A phenylalanine on one of the target's helices marked the site, among leucines and isoleucines bordered by charged side chains. The target was a metalloregulator transcription factor of the ArsR/SmtB family from Bacillota, possibly a single domain of it.

Target sequence: MDKIKILKALSDNTRLSILNLLNGEKLCVCEIEAILDNTQSNISRHLAKLKEADLILSTKYAQWVHYELNYELLQKHQFIKILLEEIKDDDYYRTQIEKIEKYKIEDSKCNDKVS

The starting design was a 74-residue minibinder that met the site with two helices.

Starting sequence: SKSHERNILKFLIRVFESMKRSLKKEIRSYENSKDQGGSGGDDEEIQKEIEELKEELEDAKDIKQELIKMLKDL

The predicted pose of the binder on its target:
Amino acid sequence: MDKIKILKALSDNTRLSILNLLNGEKLCVCEIEAILDNTQSNISRHLAKLKEADLILSTKYAQWVHYELNYELLQKHQFIKILLEEIKDDDYYRTQIEKIEKYKIEDSKCNDKVS
Amino acid sequence: SKSHERNILKFLIRVFESMKRSLKKEIRSYENSKDQGGSGGDDEEIQKEIEELKEELEDAKDIKQELIKMLKDL
């Protein structure tokens, strides 16, 4: 049952892109939307679906929400880790990782509010 | 086009097929250990492990079928 919910959450290109960006990073919604060149409302919708599937965790730091992978879930369900390692080498997802340095904002300077 | 999503589902189908093979091999290994005549207490623990692995095998089969269905609906 939990595995089916996870699989449905993983079966979207944008959600996999988000998970790939969060692999080893903590990012706020404004950073994710800038890297993926997508609207905040669309990114927020996908973040909600990932959080509902327990794939990501959110933490409030000052007035901003940061997201990270739920590594406890990845440890329990090895197929998630295997998938993320597979997409790492894919040109589409790899070029998104290269954008992190360009769009990453210092702590406390992410002025976009979570909607 | 949904080509990236198709490739993801195809990859996951292969992952769960590999998991099925690994689970079958592990079940067989435990069954062979039980046949070599352990103590009664060890037999009960081994049987519990076999049952848990069989449940995981059935889950992997069900998930593979769901992935095939998702691929067809894409």

Every structure and binding verdict here came from computation, not experiment. Each design carried substitutions in the binder and was compared with the incumbent, the best design up to that point.

Design 1 was I63M, in the second helix, where the isoleucine had rested on target K3 and L7. The predicted grip on the target tightened. Methionine kept both partners and added target F79, while binder E66 picked up target L7. The longer, flexible side chain probably reached a surface that isoleucine could not. I63M entered the incumbent.

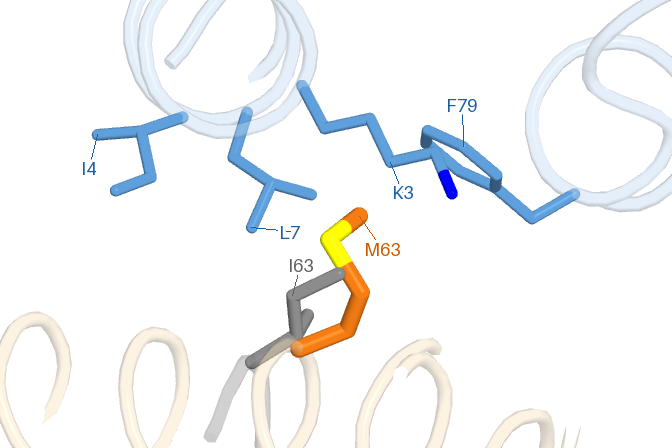
I63M beside target K3, I4, L7 and F79, with the old side chain in gray, the new one in orange and target residues in blue. Throughout, dashed lines are the polar contacts of just the one model drawn; the text follows the consensus of the predictions, so the two can differ.

Design 2 was F11Y, in the first helix, where the phenylalanine had lain against target I82, L83 and E86. With F11Y installed, the binder was predicted to be inferior, and it was set aside. Tyrosine retained only L83, and binder I8 lost its contact with that same leucine. In this setting, the added hydroxyl seemed to displace the ring without finding a partner.

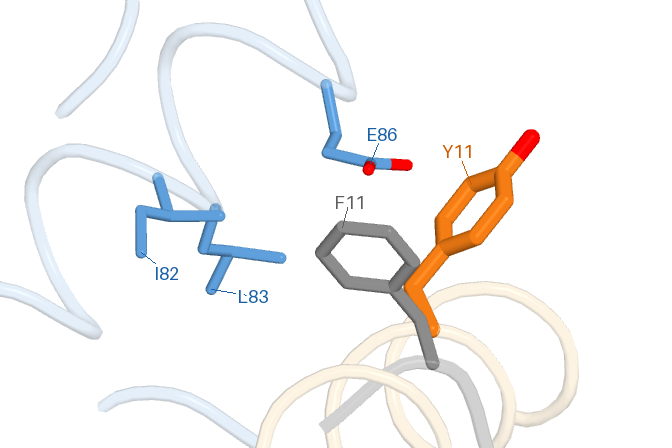
F11Y with target I82, L83 and E86.

Design 3 was F16L, replacing a first-helix ring that had leaned on target F79. The substitution was annotated as making predicted binding worse, and it was dropped. No reliable docked arrangement emerged, so the leucine's contacts could not be read. A smaller side chain may have packed too loosely among the neighbors it then had.

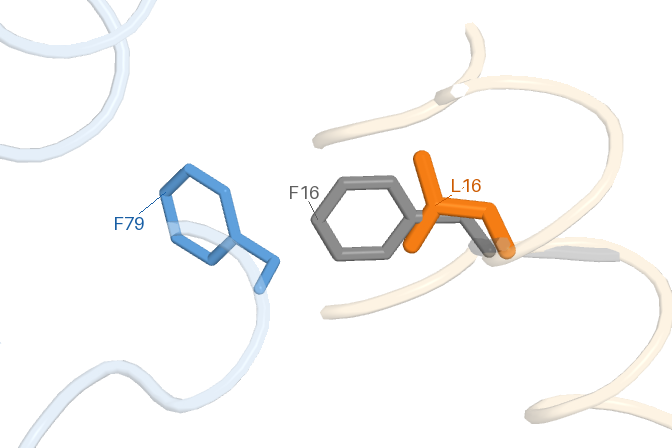
F16L, laid onto the incumbent's pose, with target F79.

Design 4 was L67M, at a second-helix leucine that had touched target L7. The modelled grip loosened, and the incumbent stayed. This variant also could not be placed on the target with confidence. Methionine, though still hydrophobic, was perhaps too long for the space.

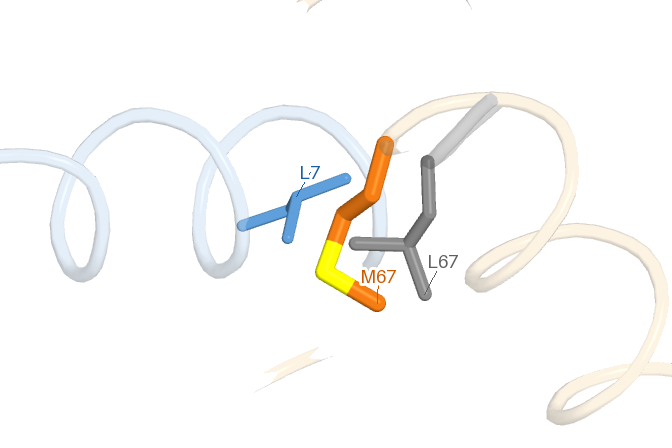
L67M with target L7.

Design 5 was H4M+F11Y+F16L, all in the first helix. H4 had contacted target Y92, F11 target I82, L83 and E86, and F16 target F79. The combination was predicted to give an inferior binder and was not kept. Its position on the target was again uncertain. Since F11Y and F16L had each fared worse alone, the result said little about H4M.

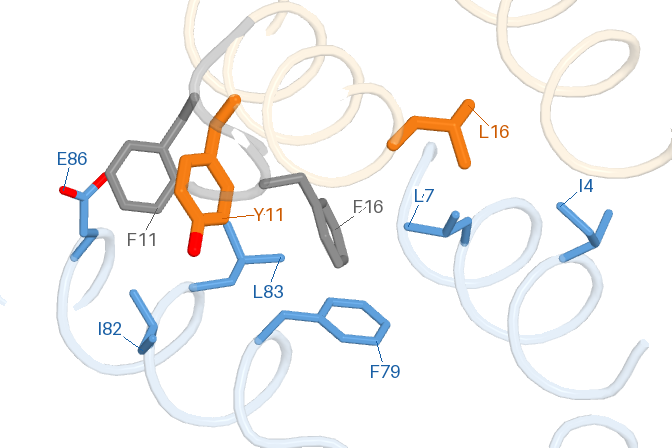
F11Y and F16L with target I4, L7, F79, I82, L83 and E86.

Design 6 was F11Y+V15A+S18K, along one face of the first helix. F11 had covered target I82, L83 and E86, V15 had touched target I82, and S18 had lacked a steady partner. The annotation was better predicted binding, and all three substitutions were carried forward.

Tyrosine now lay across target L83, E86, I87 and D90 and hydrogen-bonded to D90. Binder A15 and K18 both met target I82, and binder K18 and R14 formed salt bridges with target E86. Some packing was lost, including binder M63 against target F79. The smaller alanine may have let the helix settle so that the tyrosine hydroxyl found an acceptor, unlike in design 2, but no substitution could take the credit alone.

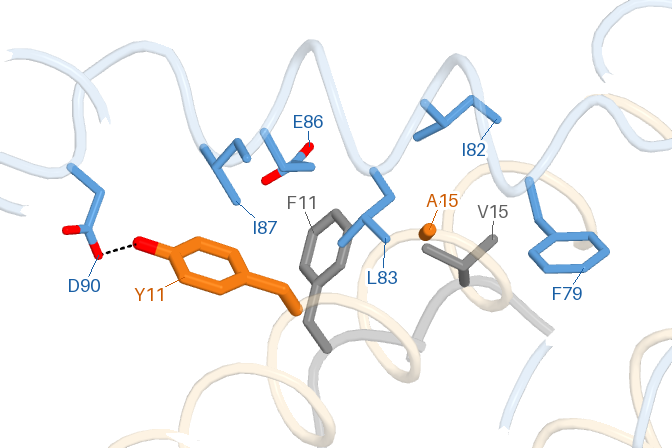
F11Y and V15A with target F79, I82, L83, E86, I87 and D90.

Design 7 was L12I, at a first-helix leucine that had bridged target L7 and L83. The computed grip weakened, so leucine remained. Isoleucine kept L83 and traded L7 for target L10 and F79, while binder H4 left target Y92 and binder M63 left target I4. Branching next to the backbone may have shifted the helix, though the contacts gave no clear explanation.

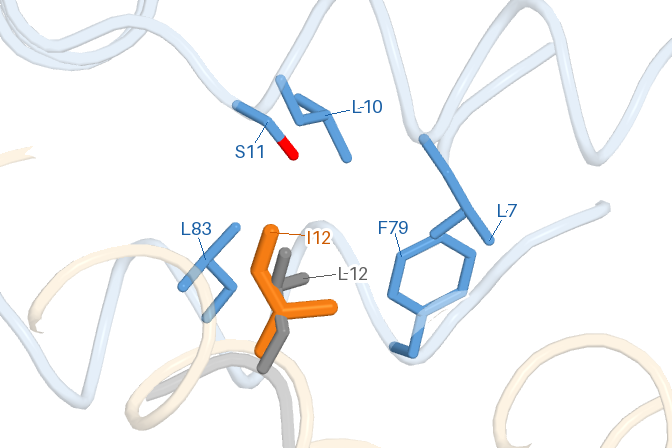
L12I with target L7, L10, S11, F79 and L83.

Design 8 was H4R+M63E+E66R, spanning both helices. H4 had rested on target N13 and Y92, M63 had rested on target K3 and I4, and E66 had grazed target I4. With these installed, the binder was expected to be inferior, and none was retained. R4 preserved the histidine's contacts, but E63 only brushed target K3 and L7, R66 found no lasting partner, and binder L67 lost target L7. Placing a charge at the hydrophobic position 63 was a plausible cause, although it was not tested separately.

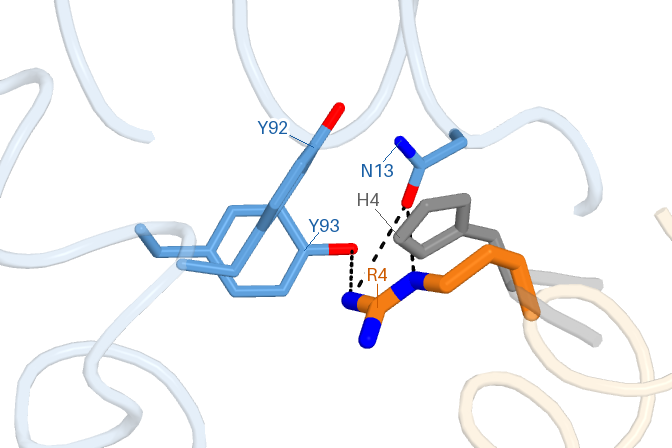
H4R with target N13, Y92 and Y93.

Design 9 was R14Q+M63I. R14 had formed a salt bridge with target E86, and M63 had contacted target K3 and I4. The pair was annotated as worsening predicted binding and was discarded. The neutral glutamine scarcely reached E86, and isoleucine held only K3. Either loss could have mattered, and the return to isoleucine alone might have sufficed, given design 1.

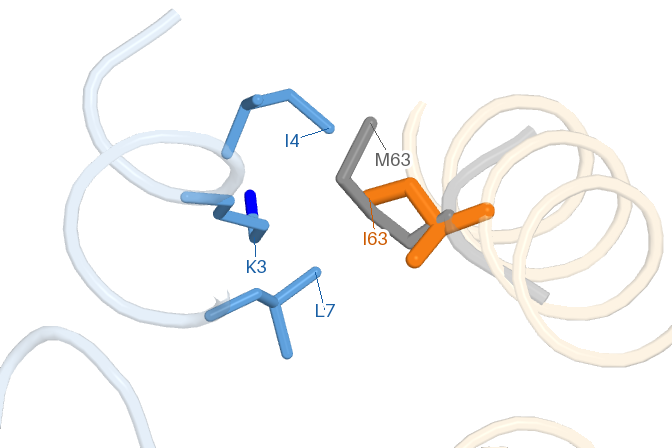
M63I with target K3, I4 and L7.

Design 10 was L67V, shortening the second-helix side chain that sat on target L7. The predicted grip tightened greatly, and L67V joined the incumbent. Valine still touched L7. Elsewhere, binder M63 exchanged target I4 for F79, binder D59 reached target K3, and binder E5 reached target S11, while binder H4 left target Y92. Read alongside L67M, this suggested a tight space where a shorter hydrophobic residue let the helix seat better.

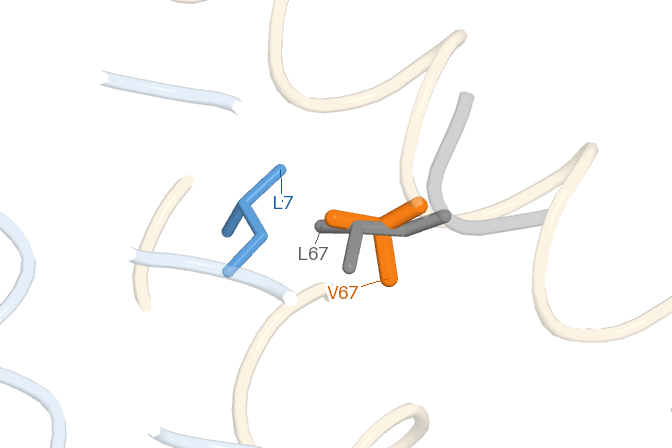
L67V with target L7.

Design 11 was L9N, at a first-helix leucine that had only skimmed target S11. With L9N installed, the binder was predicted to be far inferior, and the leucine was kept. Asparagine skimmed S11 too, but binder L12 lost target L7 and F79, and binder E5 lost target S11. The damage was probably indirect: asparagine is polar and a poor helix former, and the leucine may have supported the binder's own fold.

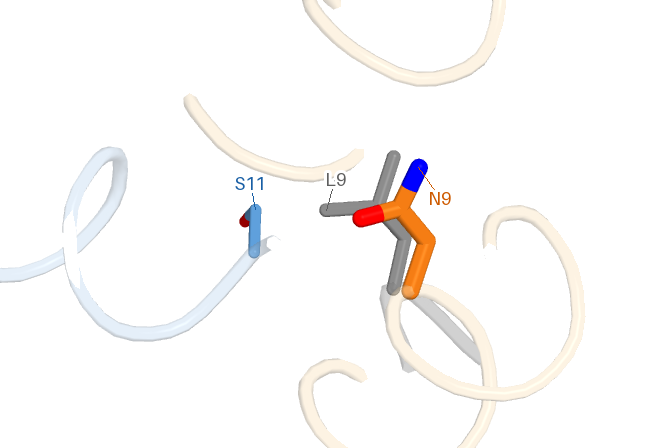
L9N with target S11.

Design 12 was F16L+M19A, about a turn apart on the first helix. F16 had touched target L7 and F79, and M19 target F79 and I82. The annotation was improved predicted binding, and both substitutions passed into the incumbent. L16 stayed on F79, and A19 met target Q78 and F79. Binder L12 traded target L7 for L10, and binder L23 gained target Q78.

Less bulk around F79 may have allowed a closer approach. F16L alone had done worse in design 3, so its value apparently depended on M19A or on the substitutions adopted in between.

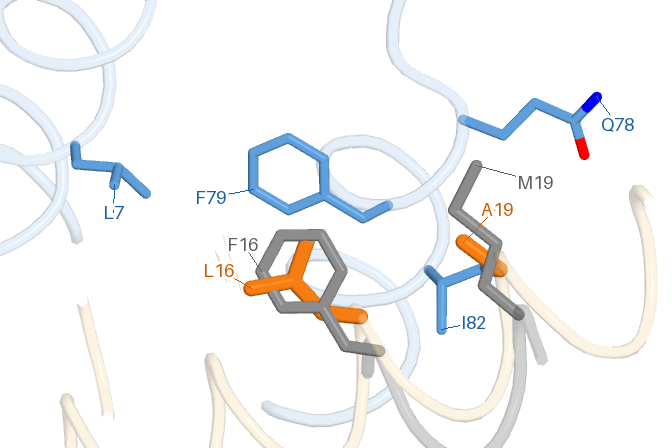
F16L and M19A with target L7, Q78, F79 and I82.

Design 13 was N7K, at a first-helix position with no consistent target contact. The modelled grip neither tightened nor loosened appreciably, and the incumbent stood. Lysine did form a salt bridge with target D90. Such pairs at the rim of an interface must compete with water, which may explain why it added so little.

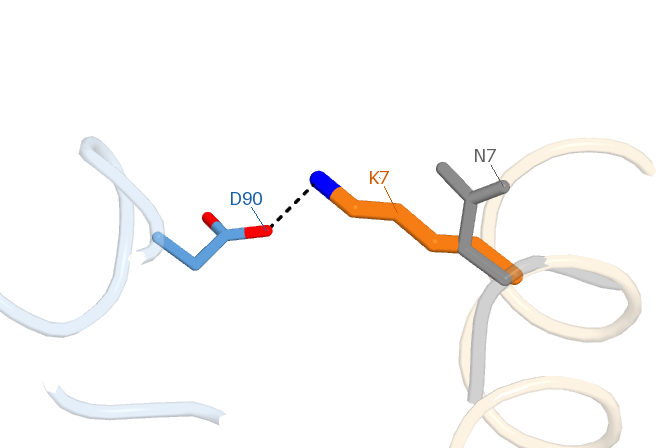
N7K with target D90.

Design 14 was S22L+D62E, one substitution in each helix. S22 had hydrogen-bonded to target Q78, and D62 had formed a salt bridge with target K3. The result was predicted to be a roughly equivalent binder and was not adopted. Glutamate preserved the bridge to K3, while leucine gave up the hydrogen bond and just grazed target I82. Binder R14 and K18 also lost their bridges to target E86, suggesting that these polar links carried little of the load.

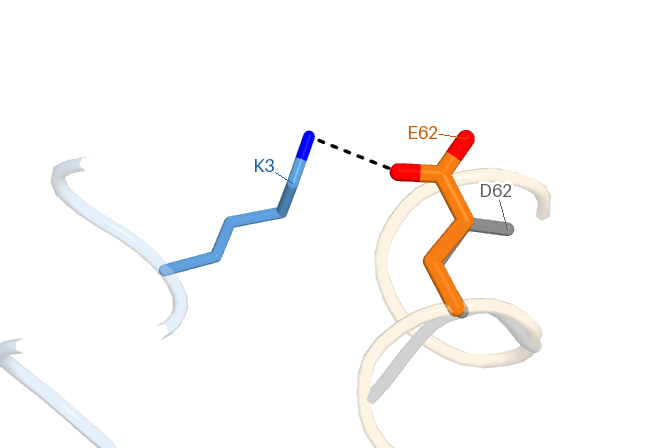
D62E with target K3.

Design 15 was Y11G+K18V, both in the first helix. Y11 had spanned target L83, E86, I87 and D90, with a hydrogen bond to D90. K18 had lain on target I82 and paired with target E86. The annotation was about the same predicted binding, leaving the incumbent in place.

Glycine made only glancing contact with L83 and E86, and valine kept I82 without the salt bridge. Binder M70 gained target L7 and K8, perhaps compensating, but the contacts did not fully explain why losing a whole ring was tolerated.

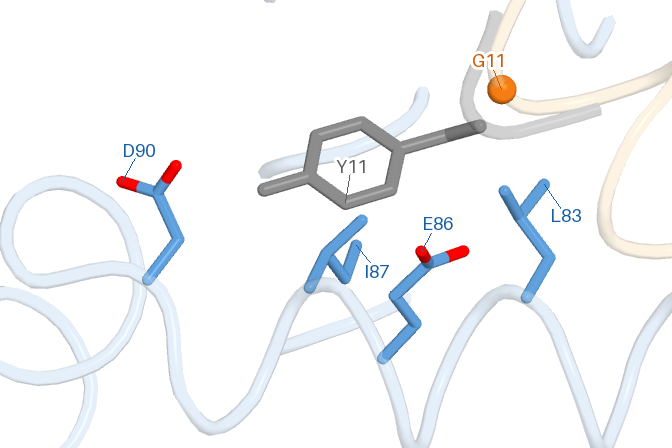
Y11G with target L83, E86, I87 and D90.

Design 16 was L23W+E66Q. L23 had rested on target Q78, and E66 on target I4 and L7. The predicted grip loosened sharply, and the pair was rejected. Tryptophan hardly met Q78, and glutamine kept only I4. Binder E56 lost both its contact with target K76 and its hydrogen bond to the backbone of target Q78. The bulky ring may have pried this end of the interface apart, though E66Q could have contributed.

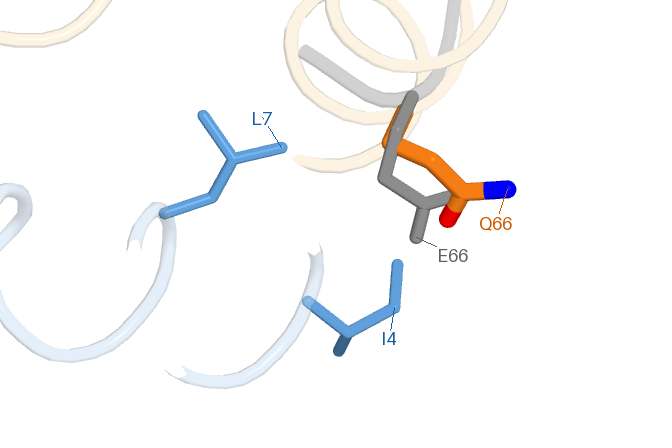
E66Q with target I4 and L7.

The best design overall was design 12, which carried F11Y+V15A+F16L+S18K+M19A+I63M+L67V. It was predicted to bind far better than the start, with a confidently modelled interface.

Final sequence: SKSHERNILKYLIRALEKAKRSLKKEIRSYENSKDQGGSGGDDEEIQKEIEELKEELEDAKDMKQEVIKMLKDL

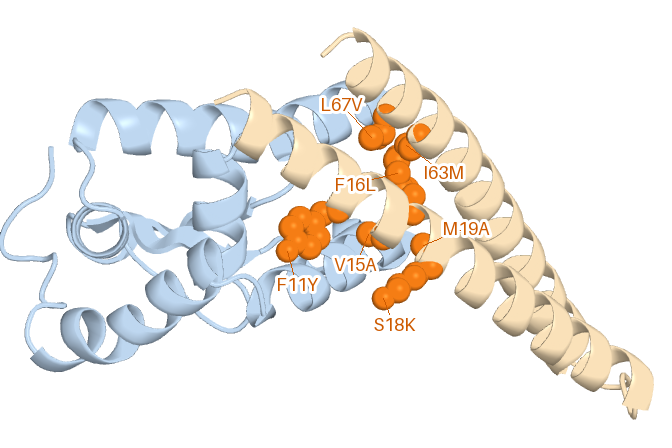
The final complex, with the target in pale blue, the binder in pale orange and the side chains that differ from the start as orange spheres.

The predictions favored a close hydrophobic fit over target L7, F79, I82 and L83. On the binder, the clearest preferences were a short hydrophobic residue at 67, methionine over isoleucine at 63, and leucine at 12 and 9, the latter probably for structural support. Alanines at 15 and 19 and leucine at 16 suited the surface around target F79, though each succeeded only in combination. Binder I8 covered target S11, D12, N13 and L16.

At the rim, the favored design set basic residues at 14 and 18 against target E86, acidic ones at 59 and 62 against target K3, and tyrosine at 11 against target D90. Binder S22, E26 and E56 hydrogen-bonded to target Q78. Several of these polar contacts could be lost with little predicted cost, and an extra salt bridge brought no clear gain. The predictions argued against a long side chain at 67 and asparagine at 9 and, less certainly, against a charge at 63 or a large ring at 23.